Scientist: The target is a bacterial DksA C4-type domain-containing protein, possibly just one domain of it, and the design is an 83-residue minibinder.

Target: MMIELWFPPKTRPSFVLVDEDGNDEVGAELTDAEVYCDLCNADIPLRPVPVVSGYALCLECLPKIEPKWERQVTPLLKLIWQTQMASE

Starting binder: GSLIMIRRRLSKNVILEIAFEIDDGYSIDVLITFINGDDELRIHMPFEYTEEEFERVMKNKKSFVKYHERLALMYYEVWPKNL

Computed backbone of the complex, before any changes:
Amino acid sequence: MMIELWFPPKTRPSFVLVDEDGNDEVGAELTDAEVYCDLCNADIPLRPVPVVSGYALCLECLPKIEPKWERQVTPLLKLIWQTQMASE
Amino acid sequence: GSLIMIRRRLSKNVILEIAFEIDDGYSIDVLITFINGDDELRIHMPFEYTEEEFERVMKNKKSFVKYHERLALMYYEVWPKNL
């Protein structure tokens, strides 16, 4: 079983330019396209977006497909959000 | 496009694969995959660059790869390894 945490492509500028010294350059973030849950059609505002078998799923619908994926994914999503805030 | 692949065993049960796929139009897809038996967790980060940004990344490929290796290991530290 595979779950994908997908970052929809953003409009420009892109992020994460790393020089030889390991320093990041951070561009201005632009709004990416809207993503809707394939099960309930609700907007998914969080990034990354959980995808199972090609279906984008909100956090309310993800456990309906597989409860263990929701538990596995939540701590990682929190870390990803904290990492993005830290690179400000 | 070009493909750079890293494959590392992180533990008895977990293998890390990182793929860097370069497509037309100055794009790089970074795919970080944790494989645990039949289960896979993949983090997919498409980067869409201007020409100037892409050339800068390509001049500093080792740093770009190293950054994502560090990121993958940080993600691994929070991944629940016991179901």

Where do they meet?

Colleague: The binder's fourth strand pairs with the target's opening stretch, M1 to F7, while its second helix lies against target helix residues Q72, L76, L79 and I80. Every structure and binding outcome here is a computed prediction, not a measurement.

Scientist: The first step is E40D+I43T+F64M. Binder E40 makes backbone hydrogen bonds with target M1 and I3 and touches M2, I43 rests on target L5, F7 and L76, and F64 has no steady contact. Would this binder bind any differently from the start?

Colleague: Yes, far more weakly, the prediction says, with no reliable docking. A small, polar threonine may suit I43's greasy surroundings poorly, but the three changes can't be separated.

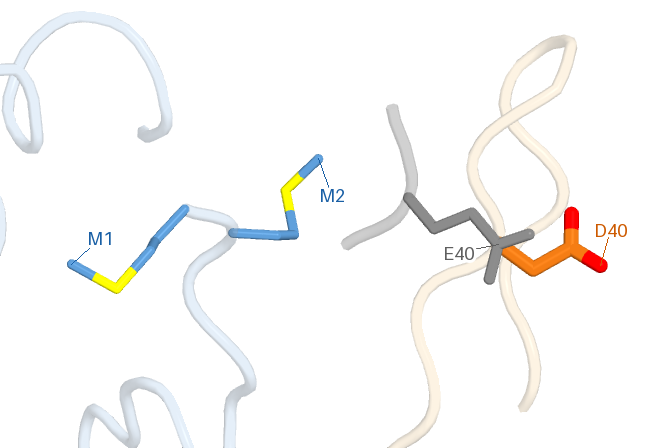
E40D beside target M1 and M2, with old side chains gray, new ones orange and target residues blue. Throughout, dashed lines are the polar contacts of just the one model drawn; the text counts only contacts that most of the models share.

Scientist: Back to the start, with E40F+F47A+Y49E+M74V. Besides E40's strand pairing, binder F47 leans on target F15, Y49 grazes S14 to V16, and M74 meets L79. Would these changes give a firmer hold?

Colleague: No, a looser one in the model, and the binder shifts. F40 keeps the pairing, but A47 loses F15, E49 only brushes target P9 and K10, and V74 hardly reaches L79. Lost hydrophobic contact is a plausible cause.

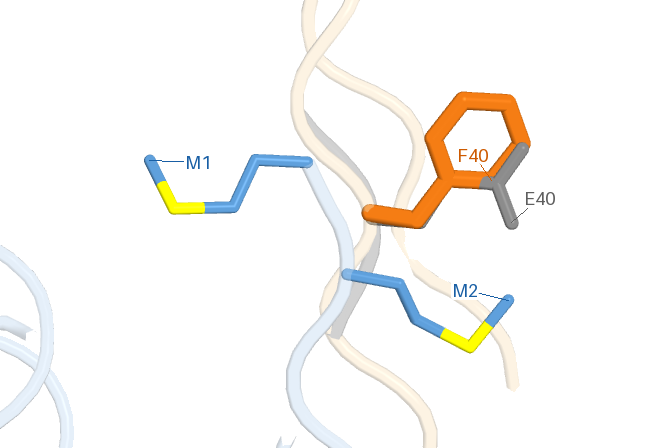
E40F next to target M1 and M2.

Scientist: Binder M45 sits on target F7, Y67 skims D24, and V78 covers L76 and L79. True or false: M45D+Y67Q+V78I strengthens binding.

Colleague: False; predicted binding gets much weaker, and no trustworthy complex emerges. Burying aspartate's charge against a phenylalanine would be costly, though the other changes may contribute.

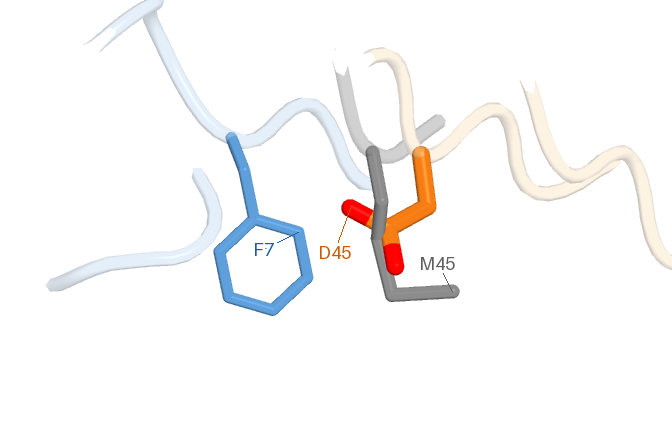
M45D with target F7.

Scientist: Next is E21F+D38E+Y49F+P80Y. Binder E21 has no steady contact, D38's backbone bonds to target M1, Y49 grazes the region around F15, and P80 touches Q72. Does the variant retain, exceed or fall short of the starting binding?

Colleague: It is predicted to exceed it, becoming the best design so far. E38 keeps the M1 bond, while F21, F49 and Y80 make no lasting contact. Binder I43 trades target F7 and L76 for I80, V78 leaves L76, and L71 and Y75 both reach target T83. The benefit may be indirect, through how the binder sits, and no single change can claim it.

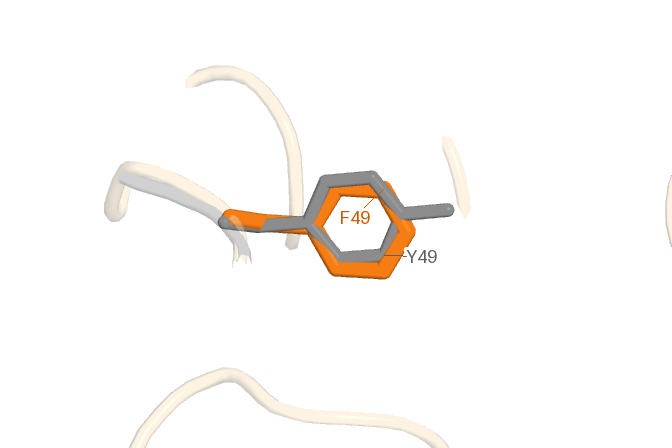
Y49F, with no target residue close enough to draw.

Scientist: Building on that, V78I alone. Binder V78 now touches target P75 and L79. Keep or toss?

Colleague: Toss; modelled binding worsens. I78 adds target L76, but binder L41 exchanges L76 for L5, I43 loses I80, and L71 loses T83. The extra carbon seems to unsettle the neighboring packing.

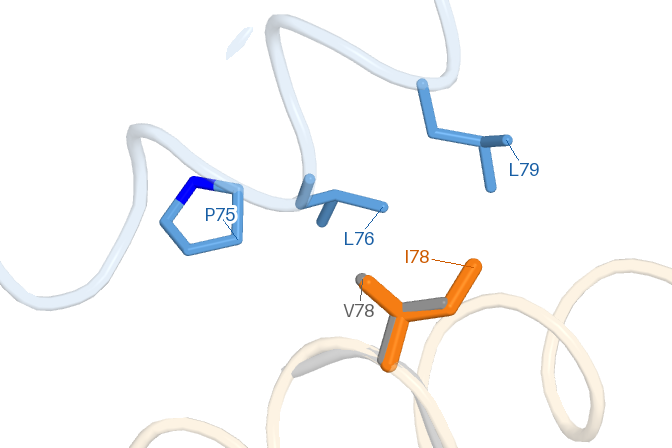
V78I among target P75, L76 and L79.

Scientist: Binder D39 forms a salt bridge with target K68 and touches W69. Would D39W bind any differently from the best design so far?

Colleague: Yes, more weakly, by prediction. Tryptophan spreads over target M1, K68, W69 and Q72, but cannot form the salt bridge, and binder W79 loses its hydrogen bond to Q72. Added surface apparently fails to replace those polar interactions.

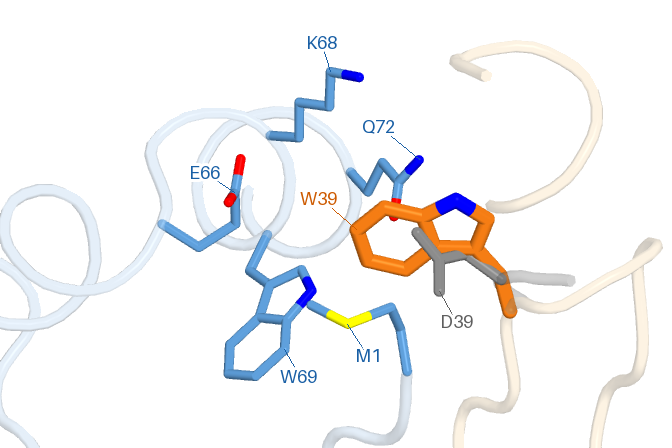
D39W near target M1, K68, W69 and Q72.

Scientist: Binder L41 nestles against target I3 and L76. Had it been changed by L41W, would the hold be firmer?

Colleague: No, it is expected to be less firm. The ring keeps both contacts and adds target W69, Q72 and V73, yet binder D39 loses its bridge to K68 and V78 leaves P75. The bulk probably pushes its neighbors out of place.

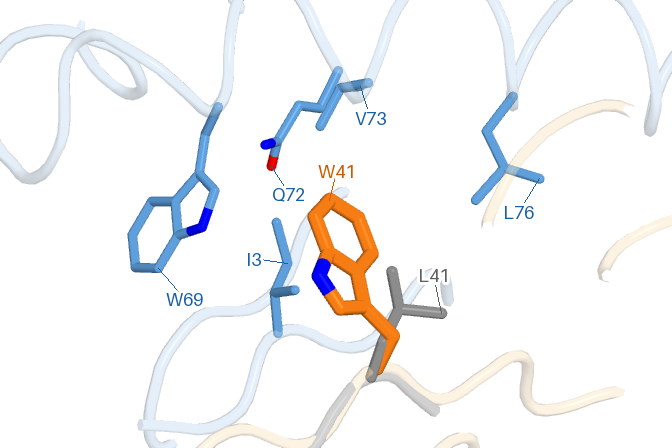
L41W amid target I3, W69, Q72, V73 and L76.

Scientist: Binder E48 just brushes target K10. True or false: E48Q improves binding.

Colleague: False; computed binding is essentially unchanged. Q48 has no steady partner, suggesting that the charge contributes little here. E48 stays.

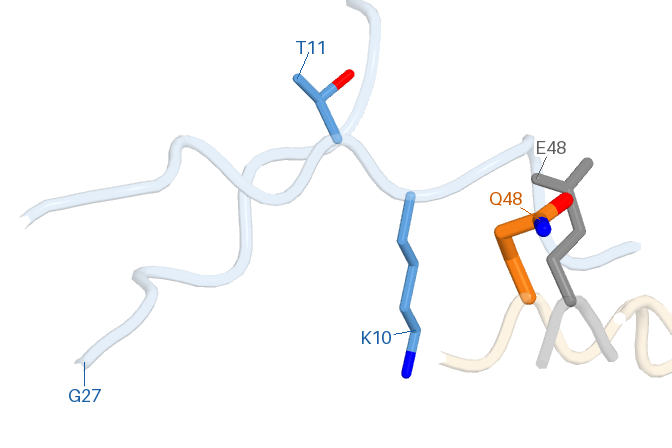
E48Q near target K10, T11 and G27.

Scientist: Now E40W+H44W+E48Y. Binder E40 pairs with target M1 and I3, and E48 skims K10. H44 hydrogen bonds to target E4, touches E4 and W6, and pairs with the backbone of L5 and F7. Does this retain, exceed or fall short of the best design so far?

Colleague: It falls short in the prediction. Y48 gains target P9 and K10, but W40 loses its backbone bonds and W44 lets go of E4. Fraying at the end of the paired strands may outweigh the new contacts.

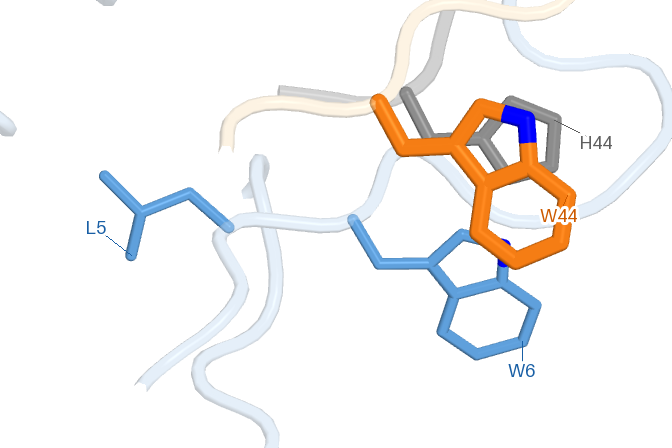
H44W alongside target L5 and W6.

Scientist: Consider D39R+E40A+L83I. Binder D39 bridges to target K68, E40 pairs with M1 and I3, and L83 rests on Q72. Keep or toss?

Colleague: Toss; predicted binding declines. A40 preserves the pairing, but R39 only grazes target M1 and E66, and I83 scarcely meets R71. Putting a positive charge near K68 is a likely cost, consistent with the tryptophan result, though it isn't isolated here.

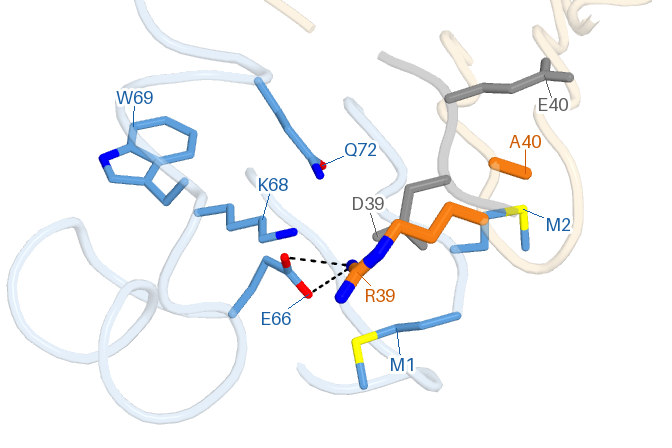
E40A and D39R near target M1, M2, K68 and W69.

Scientist: Take E40R+L41M+R42E+Y75F. Binder E40 and R42 pair with the target strand, R42 also lying over M2 and E4, and L41 touches I3 and L76. Binder Y75 covers target L76, L79 and I80 and hydrogen bonds to T83 and Q84. Would binding differ?

Colleague: Yes, it is modelled as far weaker, without a convincing arrangement of the two chains. E42 might repel target E4, and F75 lacks the hydrogen-bonding hydroxyl, but both explanations are guesses.

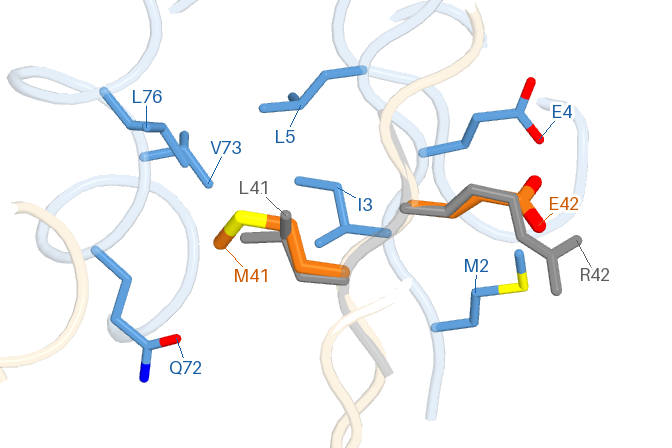
R42E and L41M with target M2, I3, E4 and L76.

Scientist: Binder D39 holds target K68 and W69, I43 contacts L5 and I80, and P46 lies on F7. With D39E+I43N+P46Y, would the grip be firmer?

Colleague: No, much less firm by computation, and the binder has no dependable placement. As with threonine earlier, a polar residue at 43 is suspect, though neither appears alone.

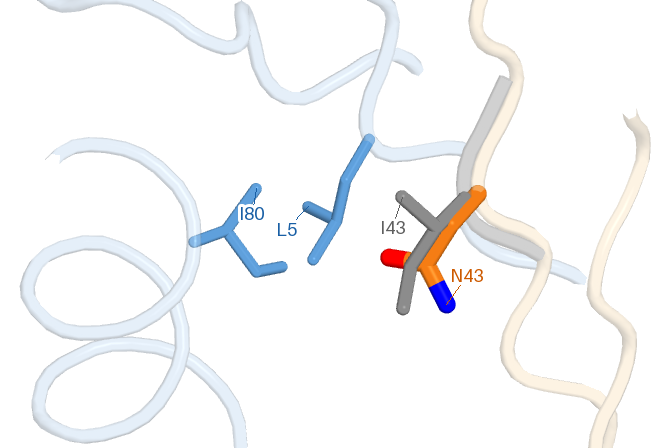
I43N between target L5 and I80.

Scientist: Binder I6 has no steady target contact, H44 engages target E4 through F7, and Y75 both packs against and hydrogen bonds to the target helix. True or false: I6P+H44N+Y75F strengthens binding.

Colleague: False; expected binding weakens. N44 reproduces histidine's contacts, and P6 makes none. F75 keeps target L76 and I80 but loses L79 and the bonds to T83 and Q84. That could explain it, as could proline distorting the binder's first strand.

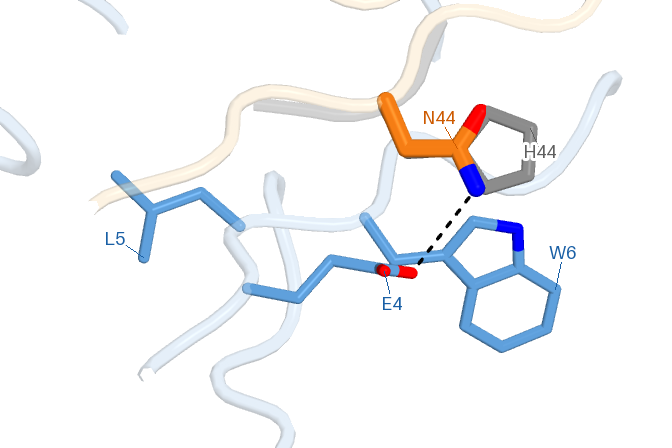
H44N beside target E4, L5 and W6.

Scientist: Next, E38N+E40D+R42F. These binder residues make backbone bonds along target M1, I3 and L5, with E40 touching M2 and R42 touching M2 and E4. Does the variant retain, exceed or fall short of the best design so far?

Colleague: It exceeds it in the model, and all three changes carry forward. Their contacts persist. Binder L41 gains target L5, R56 gains L17 and L71 gains Q84, while I43 loses I80 and H44 loses E4. Phenylalanine favors strands and may cover M2 well, but its share of the gain is unknown.

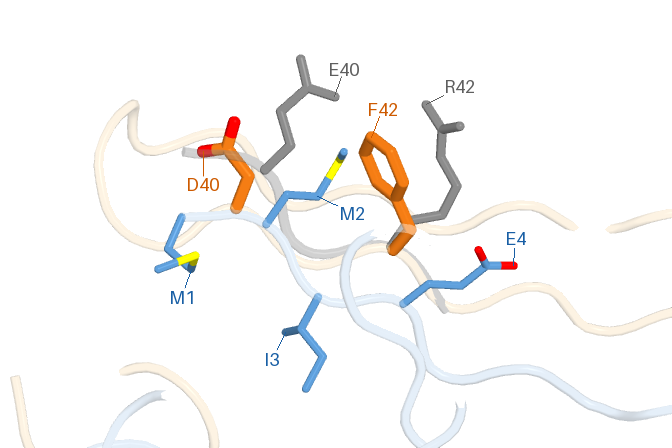
R42F and E40D along target M1, M2, I3 and E4.

Scientist: In that design, binder F49 touches target F15, Y67 touches F15 and V16, and L71 touches Q84. F49Y+Y67F+L71M: keep or toss?

Colleague: Toss; the predicted drop is large. Y49 comes off F15, F67 loses V16, and M71 moves to target T83. Binder M45 also loses target P13, F47 loses R12, and R56 loses its salt bridge to D24. These modest changes seem to loosen this whole side of the interface.

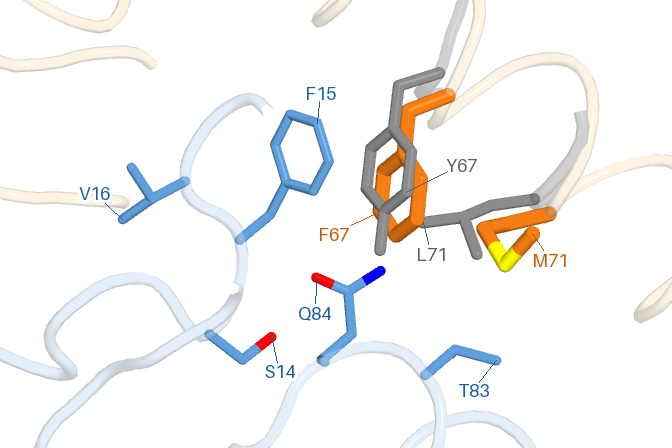
Y67F and L71M near target F15, V16, T83 and Q84.

Scientist: Would Y67R alone, replacing the binder ring that sits on target F15 and V16, change binding?

Colleague: Yes, the prediction is far weaker. R67 keeps F15 and bonds to target T83's backbone, but loses V16, while binder M45 leaves P13 and R56 leaves L17. A flexible, charged chain probably fits this hydrophobic patch less well than tyrosine.

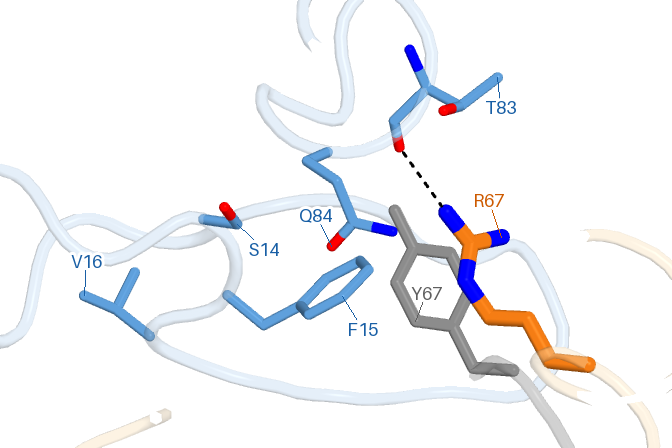
Y67R near target F15, V16 and T83.

Scientist: Binder M74 only lightly meets target L79 and T83. Had the step been M74F, would the binder hold on more firmly?

Colleague: No, far less firmly in the model. F74 does settle on L79, but binder Y75 loses its bond to target Q84, V78 loses P75, and W79 loses I3. The rigid ring may disturb how the helices meet.

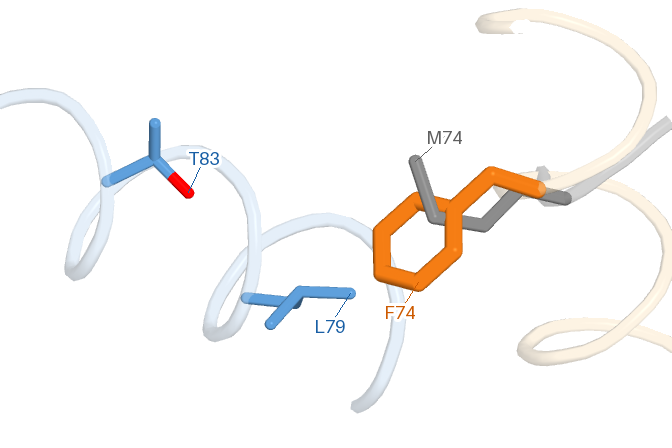
M74F facing target L79 and T83.

Scientist: Binder D40 pairs with target M1 and I3 and touches M2. True or false: D40E strengthens binding.

Colleague: True, predicted binding improves, so it is kept. E40 holds the backbone bonds but loses M2. Binder D39 gains target W69, I43 regains I80, and N60 bonds to V18's backbone, though V57, V78 and W79 each lose a contact. Glutamate suits strands better than aspartate, which may help; the local contacts don't explain the gain. It also suggests that the earlier three-change improvement came despite E40D.

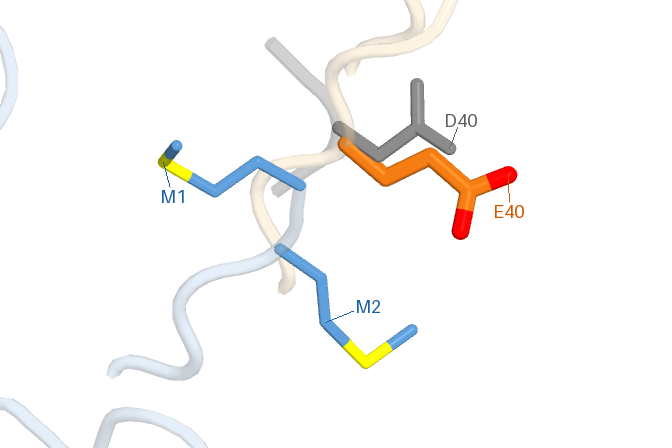
D40E beside target M1 and M2.

Scientist: Which design is best overall?

Colleague: That one, which is E21F+D38N+R42F+Y49F+P80Y relative to the start. It is predicted to bind far better, with a confidently modelled interface.

Final binder: GSLIMIRRRLSKNVILEIAFFIDDGYSIDVLITFINGNDELFIHMPFEFTEEEFERVMKNKKSFVKYHERLALMYYEVWYKNL

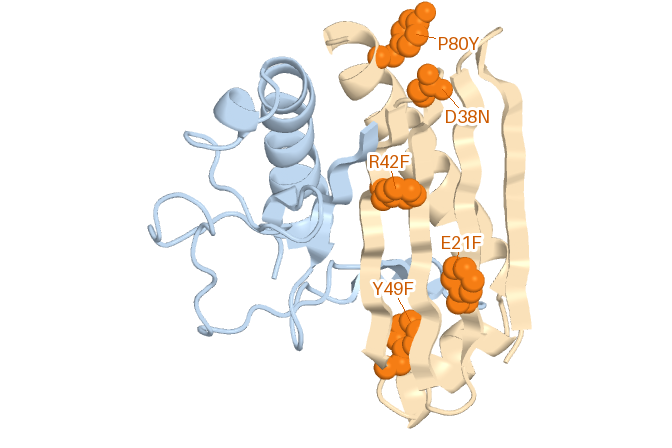
The final complex, with the target pale blue, the binder pale orange and side chains that differ from the start as orange spheres.

Scientist: So what does this target want from a binder?

Colleague: The predictions favor an unbroken backbone pairing between binder residues 38 to 44 and target M1 to L5. Along it, they prefer aspartate at 39 for target K68, glutamate over aspartate at 40, and medium-sized hydrophobic side chains at 41 and 43 for target I3, L5, L76 and I80. Phenylalanine at 42 fits, though it is never changed alone.

Farther along, binder M45, P46, F47, F49 and F64 cover target F7, P13 and F15, with tyrosine favored at 67 against F15 and V16. Binder E53 forms a salt bridge to target R12, and R56 to D19 and D24, although neither is varied. Against the target helix, the models favor methionine at 74, valine at 78, and tyrosine at 75, which offers both a ring and a hydroxyl for target Q84.

They disfavor losing the negative charge at 39, placing arginine at 67, and adding bulk at 41, 74 or 78. Polar residues at 43 or 45 also look risky, though that evidence comes from combined changes. Here a larger side chain often gains contacts of its own while its neighbors lose theirs.